Target, a stress-response A/B barrel domain-containing protein from Bacillales: MYEHIVLFKFKGNVTTEQKEEIIQTVKTFKDCIPGIIELSAGINVTEEIENMNGYSFGIRVTFQDEQASKDYFHHPLHQQFLQSVGGWIESVIVVDYPII

Starting binder, a nanobody numbered sequentially along its chain: EVQLVESGGGVVQPGGSLRLSCAASGFTSDPIIVYWYRQAAGIERELIASINSEGITKYVDSVKGRFTISRDNSENTMYLQMNSLRAEDTGLYYCAALSVRRLGENIRVLRMYWGQGTLVTVSS

Structure prediction before any mutation:
């Protein structure tokens, strides 16, 4: 299995409603994009404010294998998602690792 | 340091054409997605066109069929061809790029980079 973790820092004018729209869009990926075992997305509610560094939103995808992760990146639904939300993004951190 | 510099803006009559350019420097890899935004006076910046690394383009309905986004990775330049210009197309045009910066073998940062803007005025 292969883990894909994405943290978003959004521009200051991005609303909670916009983040909730992202959650609903990303949830559809599990049923539409091959090779996803588990997926979650959510607003960062950490009490560790000093460790947040402005990253207010996260997406986690567990893939069957590394190839499924590569296929996901190029999948039209994922690309359309990035094209639609890019103007809201200030920065994104991506962490990928195999699950042993 | 990453920089995006727009050029090609100017004054044009309705029905005219302009080609905007966005020169990129300082990127360690080609941008994943390139965007063009516009901002009319008193209005929020609006996404009008984008192109991804596979060449797939998207446009807002108000510019579909009139504007064409493209990229030339060998020249590190992105373009917006604007045809059949209208008065409502007047505004400050920004290019933007979503790009990767690697921090380690398994850690990547995606950042949105913005240009300073180029002014397009459509007036008779």
């Amino acid at each position: 299995m292969y883990e894909h973790i994405v943290l978003f820092k959004f521009k200051g004018n991005v609303t909670t409603e916009q983040k909730e729209e992202i959650i609903q869009t990303v949830k559809t990926f599990k049923d539409c994009i091959p090779g996803i075992i588990e997926l979650s997305a959510g607003i960062n509610v950490t009490e560790e404010i000093e460790n947040m560094n402005g990253y207010s939103f996260g997406i986690r995808v567990t893939f069957q294998d590394e190839q499924a992760s590569k296929d996901y990146f190029h999948h039209p639904l994922h690309q359309q998602f990035l094209q639609s939300v890019g103007g809201w993004i200030e920065s994104v951190i991506v962490v990928d690792y195999p699950i042993i | 340091e990453v920089q995006l510099v727009e050029s090609g803006g100017g004054v044009v009559q309705p029905g005219g054409s302009l080609r905007l350019s966005c020169a990129a420097s300082g990127f360690t890899s080609d941008p994943i997605i390139v965007y063009w935004y516009r901002q009319a006076a008193g209005i929020e910046r609006e996404l009008i066109a984008s192109i991804n690394s596979e060449g797939i383009t998207k446009y807002v309905d108000s510019v579909k069929g009139r504007f064409t986004i493209s990229r030339d990775n060998s020249e590190n330049t992105m373009y917006l061809q604007m045809n059949s210009l209208r008065a409502e197309d007047t505004g400050l045009y920004y290019c933007a790029a979503l790009s990767v910066r690697r921090l380690g073998e398994n850690i990547r940062v995606l950042r949105m980079y913005w240009g300073q803007g180029t002014l397009v005025t459509v007036s008779s």

The site on the target has a helical part, running from Phe73 to Gly87, and a strand, from Glu90 to Asp96, with the loop residues Lys11 and Ile89 alongside. All structures and binding effects described here are computed, not measured.

The first mutant combines S50N and K58N in CDR2 with R108M in CDR3, and is dropped: it is predicted to bind worse than the starting design. Neither molecule can be placed reliably on the target, so contacts offer no explanation.

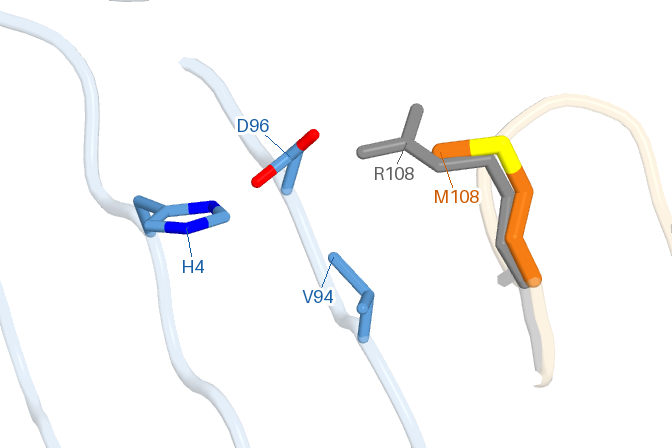
R108M near target His4, Val94 and Asp96, with the old side chain gray, the new one orange and target residues blue. Each close-up shows one of several predicted models, with close polar atoms joined by dashes; the description keeps to bonds found in a majority of the models.

When I32V in CDR1 and S50Q in CDR2 are introduced into the starting design, predicted binding declines. One side chain shrinks and the other grows, but the binding mode is still uncertain and their effects cannot be separated.

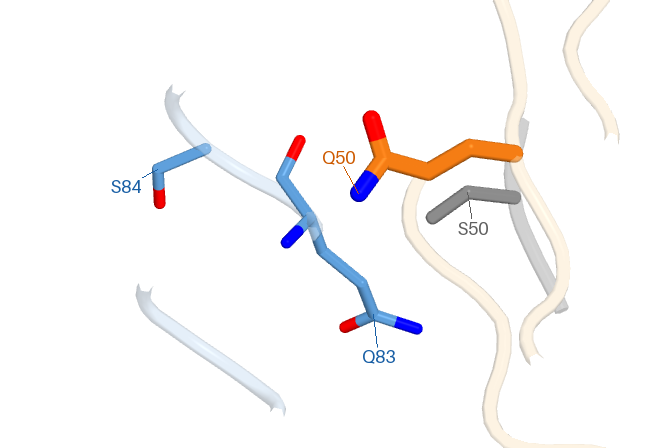
S50Q with target Gln83 and Ser84.

The modelled interaction between the target and the I32F, Y35G, M112Y mutant suffers. CDR1 gains one aromatic ring and loses another, while CDR3 gains one. Again there is no trustworthy placement from which to read a cause.

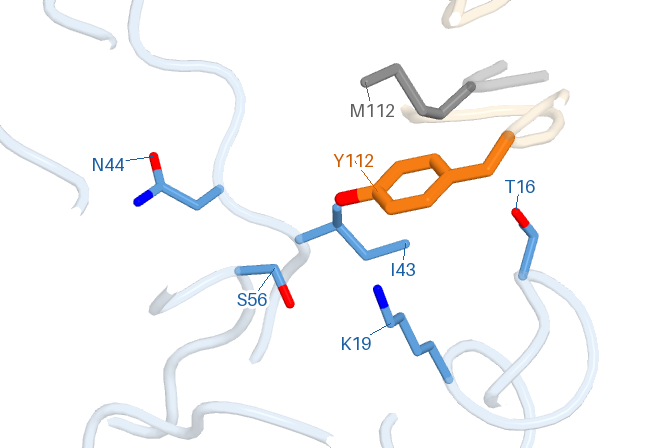
M112Y with target Thr16, Lys19, Ile43, Asn44 and Ser56, the old binder overlaid on the new pose.

Judged against the starting design, I32A confers about no change in predicted binding. Trimming this CDR1 side chain leaves the binding mode unresolved, and the starting sequence stays in place.

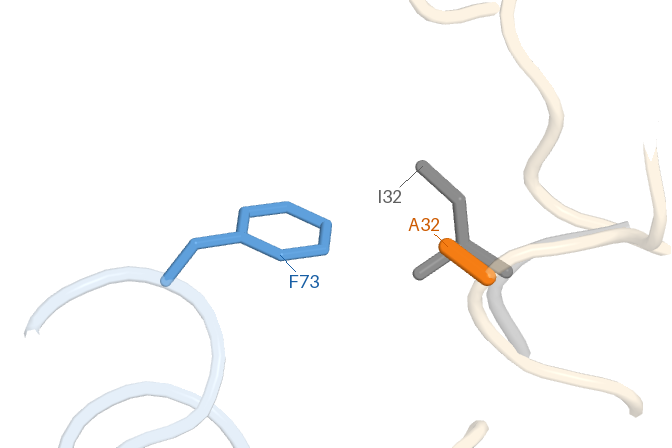
I32A with target Phe73.

E54L with M112L makes predicted binding stronger, and this mutant becomes the best design so far. The binder now takes a defined position, with Leu54 in CDR2 against target Pro76 and Gln79, and Leu112 in CDR3 against target Gly87. A leucine plausibly suits the nonpolar proline ring better than a charged glutamate does, though either replacement could be responsible.

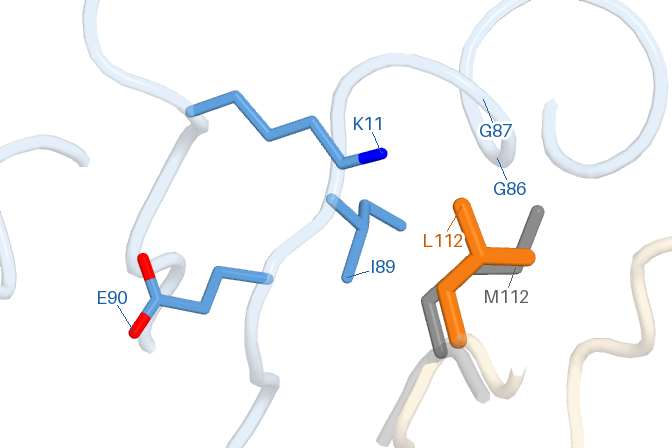
M112L with target Lys11, Gly86, Gly87, Ile89 and Glu90.

The I32Y, S53I mutant is a keeper, predicted to bind better than the best design so far. In CDR1, Ile32 touches target Phe73, while Tyr32 also reaches target Leu82. In CDR2, Ser53 hydrogen-bonds to target Gln79, whereas Ile53 rests against both that residue and Phe73. Elsewhere, binder Tyr35 gains a hydrogen bond to the backbone of target Gln83, and binder Ile56 takes over from Lys58 against target Gln80. Fuller cover of the hydrophobic patch around Phe73 may explain the pair's gain.

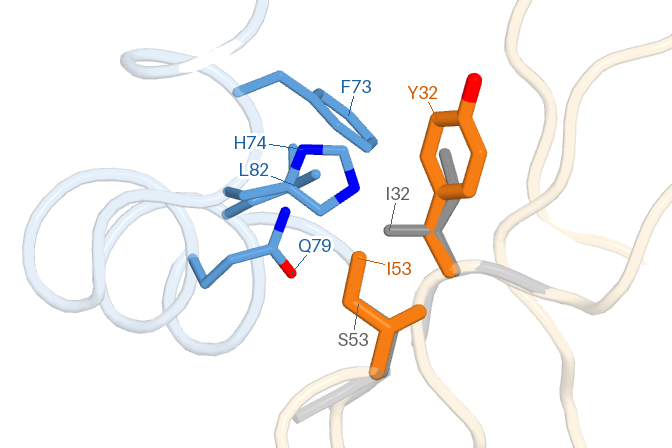
I32Y and S53I with target Phe73, His74, Gln79 and Leu82.

When V109I and L110I are introduced into the best design so far, predicted binding improves, and both are kept. This part of CDR3 lies along the target strand, with position 110 paired backbone to backbone with target Val92. Ile110 preserves that bond and extends its side-chain contact from Val92 to Val94, while Ile109, like the valine before it, only grazes the strand. Isoleucine's β-branched shape favors an extended backbone, which may help at 110.

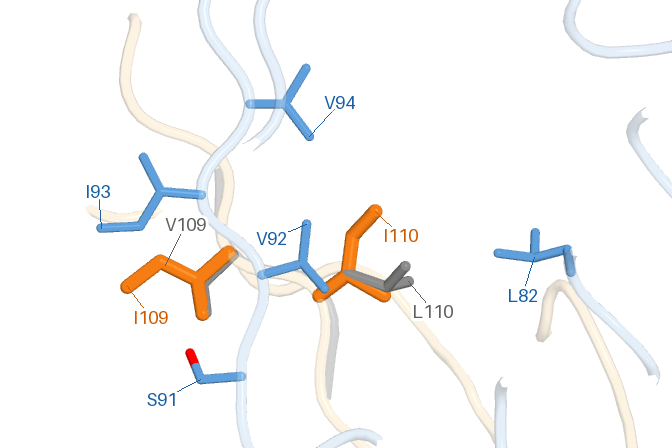
L110I and V109I with target Leu82, Ser91, Val92, Ile93 and Val94.

The computed interaction between the target and the S29I, P31K mutant suffers. Neither CDR1 position makes lasting contact before or after, so the effect is probably indirect, perhaps through losing the proline's hold on loop shape. Binder Tyr32 and Ile53 leave target Phe73, which binder Val100 now touches, and binder Tyr35 loses its bond to the backbone of target Gly86.

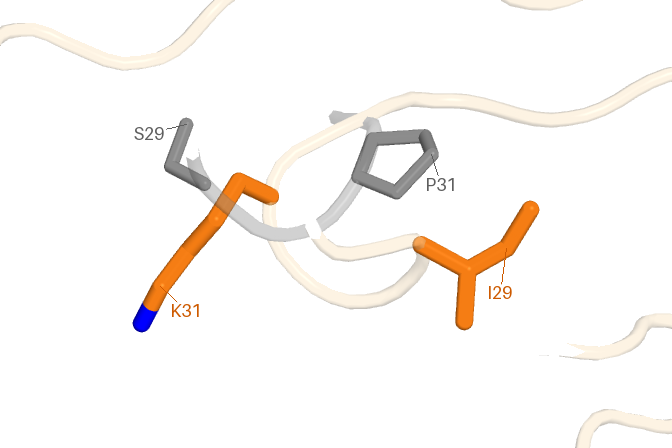
S29I and P31K, the old binder overlaid on the new pose, with no target residue near enough to draw.

Judged against the best design so far, N52D confers greatly diminished predicted binding. Asn52 in CDR2 lies against target Gln83 and hydrogen-bonds to it; with Asp52, the binder no longer has a dependable position. Aspartate is nearly the same size, so the likely cause is the loss of the amide's hydrogen-bond donor, the cost of burying a negative charge, or both.

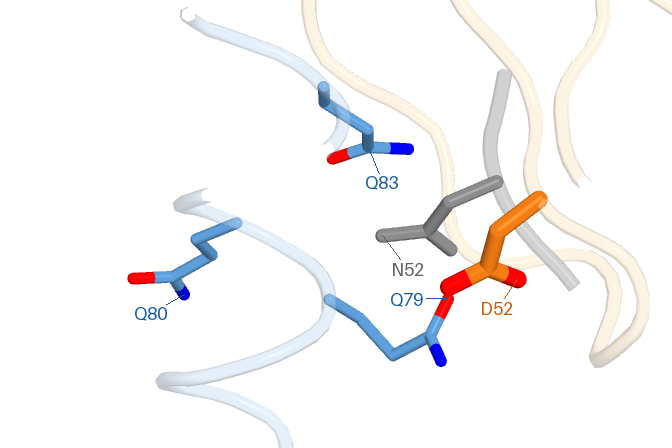
N52D with target Gln79, Gln80 and Gln83.

I56P with K58F makes predicted binding much weaker. In CDR2, Ile56 contacts target Gln80 and bonds through its backbone to target Gln83, against which binder Lys58 also lies. Pro56 and Phe58 merely brush Gln83. Proline lacks a backbone NH and restricts the chain, which could account for the missing bond. Binder Ile53 also comes away from target Phe73 and Gln79, and a new backbone bond from binder Asn106 to target Asp96 does not compensate.

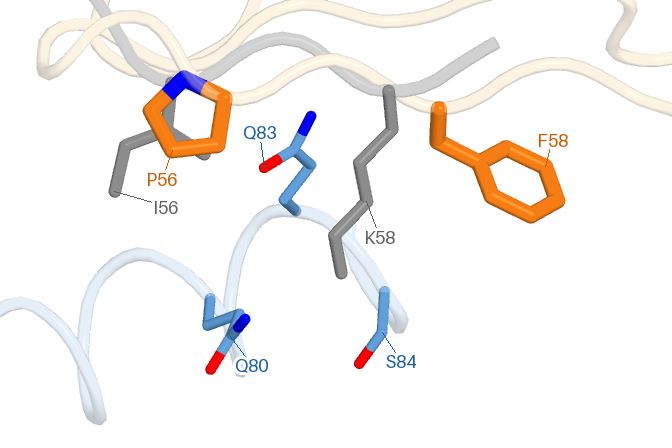
I56P and K58F with target Gln80, Gln83 and Ser84.

The I110L, L112A mutant is dropped, as it is predicted to bind far worse. In CDR3, Leu110 gives up target Val94, and Ala112 exchanges the leucine's contact with target Gly87 for a backbone bond to target Glu90. Binder Tyr32 and Tyr37 gain hydrogen bonds, but Tyr35 and Ser50 lose theirs to target Gln83. New polar contacts seem a poor substitute for the lost packing and the hold on Gln83.

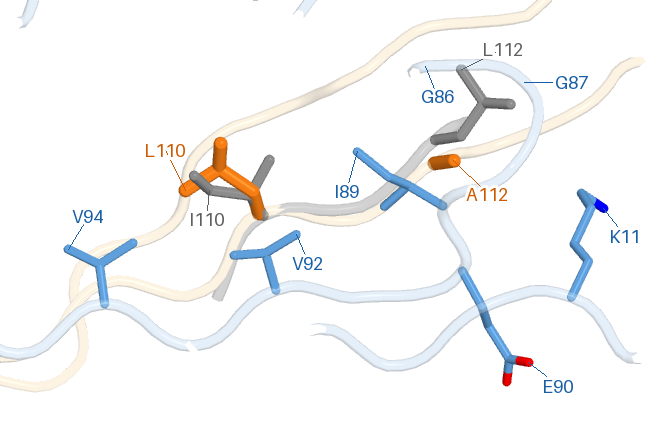
I110L and L112A with target Gly86, Gly87, Glu90, Val92 and Val94.

When K58R and L112Y are introduced into the best design so far, predicted binding declines sharply. Binder Arg58 lies against target Gln83 as the lysine does, and Tyr112 covers target Gly86 as well as Gly87. However, binder Tyr35 loses its bonds to the backbone of target Gln83 and Gly86, and binder Ser50 no longer rests on Gln83. The larger ring at 112 may be crowding Tyr35 away from the helix.

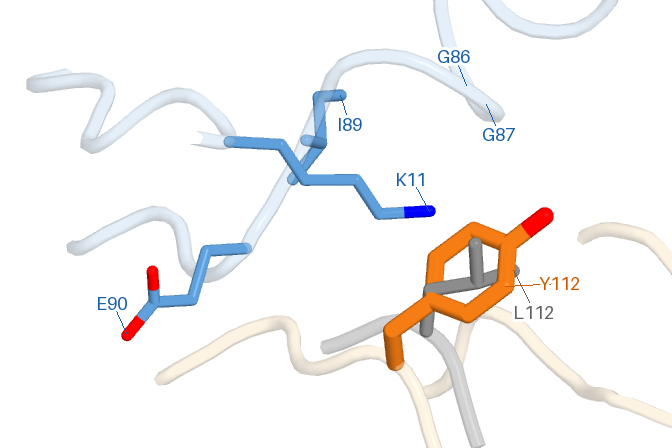
L112Y with target Lys11, Gly86, Gly87, Ile89 and Glu90.

The modelled interaction between the target and the I33V, V100A mutant benefits, and both replacements are carried forward. Val33 in CDR1 meets target Leu82 and Gln83 just as isoleucine does, and position 100 in CDR3 has no persistent contact either way. Binder Ile53 and Leu98 actually lose touch with target Phe73 and Ile89, respectively. The contacts do not explain this gain.

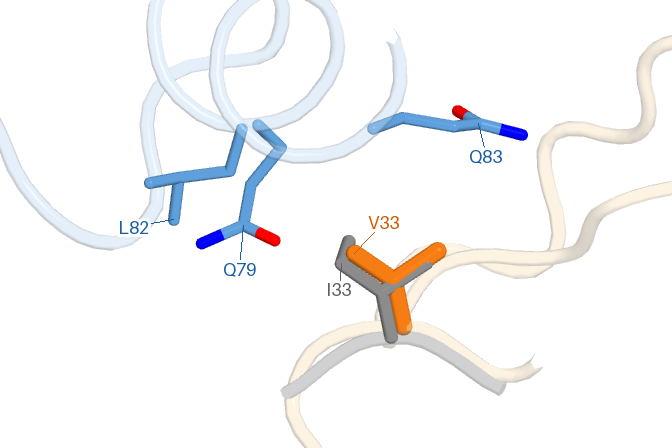
I33V with target Gln79, Leu82 and Gln83.

Judged against the best design so far, L54I with I107Y confers diminished predicted binding. Binder Ile54 retains the leucine's partners, target Pro76 and Gln79, and position 107 in CDR3 only skims the strand with either side chain. Binder Ile53 and Leu98 regain target Phe73 and Ile89, so the cause is unclear, and added contacts evidently need not mean a better design.

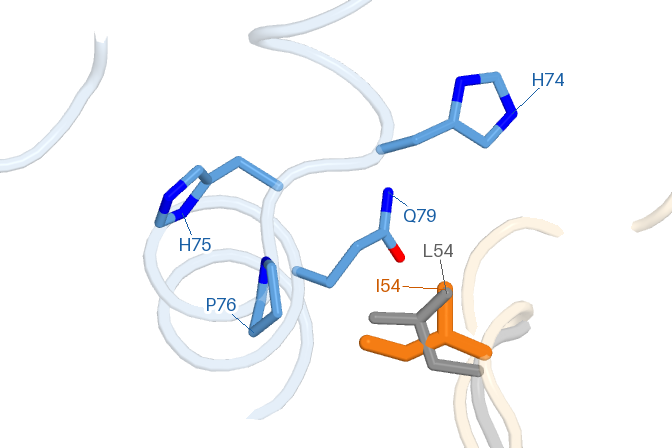
L54I with target His74, His75, Pro76 and Gln79.

N52H with I110V makes predicted binding much weaker. Binder His52 leans on target Gln79 and Gln83 without the asparagine's hydrogen bond, and the shorter Val110 stays paired with target Val92 but misses Val94. Binder Tyr35 and Ser50 also lose bonds to Gln83, and Ile53 leaves Gln79. New contacts with target His74 and Asp96 apparently cannot offset disruption at both helix and strand.

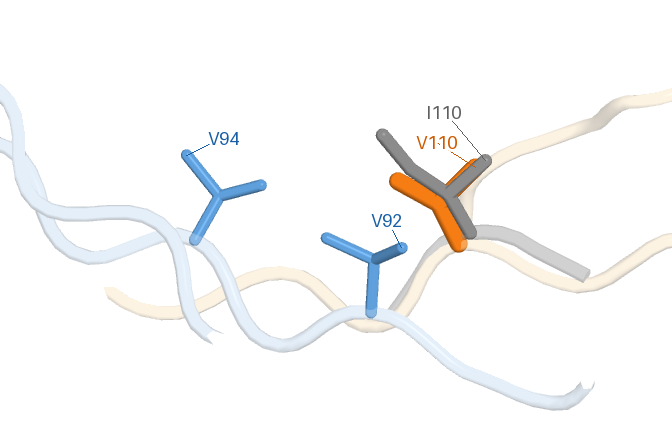
I110V with target Val92 and Val94.

The L98V, N106G, R108Y mutant is a keeper, with better predicted binding. All three positions are in CDR3. Val98 stays against target Gly86. Where Asn106 hardly reaches target Val94, Gly106 forms a backbone bond with target Asp96, perhaps helped by glycine's flexibility. Tyr108 keeps the arginine's backbone bond and packing with Val94 but gives up its salt bridge to Asp96, which therefore looks dispensable in this combination. Binder Tyr35 also shifts a bond from the backbone of target Leu82 to that of Gly87.

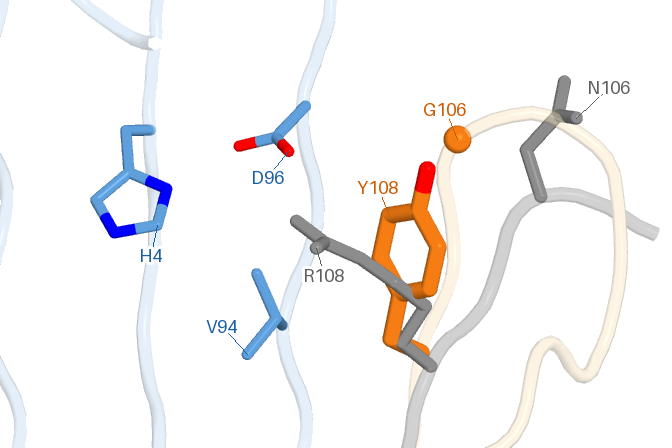
R108Y and N106G with target His4, Val94 and Asp96.

When Y32I is introduced into the best design so far, predicted binding improves, and the replacement is kept. The restored CDR1 isoleucine touches target Phe73 and Leu82, as the tyrosine does, so a compact aliphatic side chain may simply fit this patch better. This suggests that S53I drives the earlier gain shared with I32Y, although the surrounding sequence has since changed.

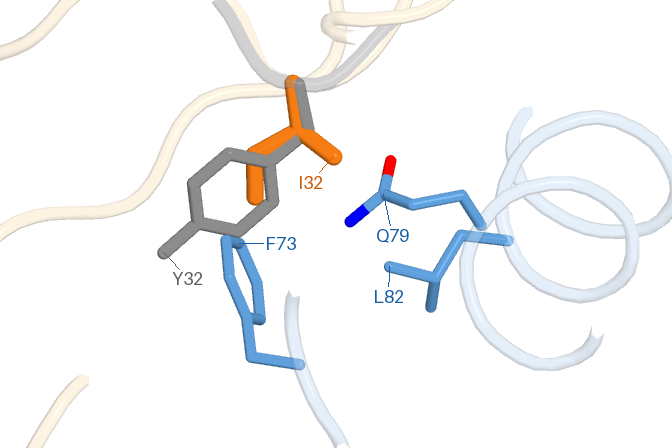
Y32I with target Phe73, Gln79 and Leu82.

This mutant is the best design overall: EVQLVESGGGVVQPGGSLRLSCAASGFTSDPIVVYWYRQAAGIERELIASINILGITKYVDSVKGRFTISRDNSENTMYLQMNSLRAEDTGLYYCAAVSARRLGEGIYIIRLYWGQGTLVTVSS

It differs from the start by I33V, S53I, E54L, L98V, V100A, N106G, R108Y, V109I, L110I and M112L. It is predicted to bind far better, with a confidently modelled interface.

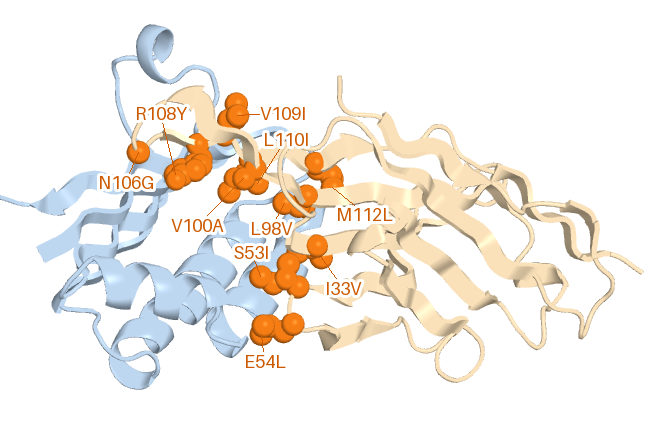
The whole final complex, with the target pale blue, the binder pale orange and side chains that differ from the start as orange spheres.

On the target's helical part, the predictions favor aliphatic side chains around a polar center. Binder Ile32, Val33, Ile53 and Leu54 cover target Phe73, Pro76, Gln79 and Leu82, while binder Val98 and Leu112 sit over target Gly86 and Gly87. At the center, target Gln83 is hydrogen-bonded by binder Ser50, Asn52 and the backbone of Ile56, with Lys58 alongside, and binder Tyr35 bonds to the helix backbone. The neutral amide at 52 is the most directly supported requirement.

Along the strand, the predictions favor backbone pairing of binder Gly106, Tyr108 and Ile110 with target Asp96, Val94 and Val92, with isoleucine at 110 reaching both valines. They disfavor aspartate at binder position 52 and prefer isoleucine to tyrosine at 32. From combined replacements, and so less certainly, they also argue against histidine at 52, proline at 56, leucine or valine at 110, alanine or tyrosine at 112, and losing Pro31. Above all, they disfavor gaining contacts elsewhere at the expense of the hydrogen bonds around target Gln83.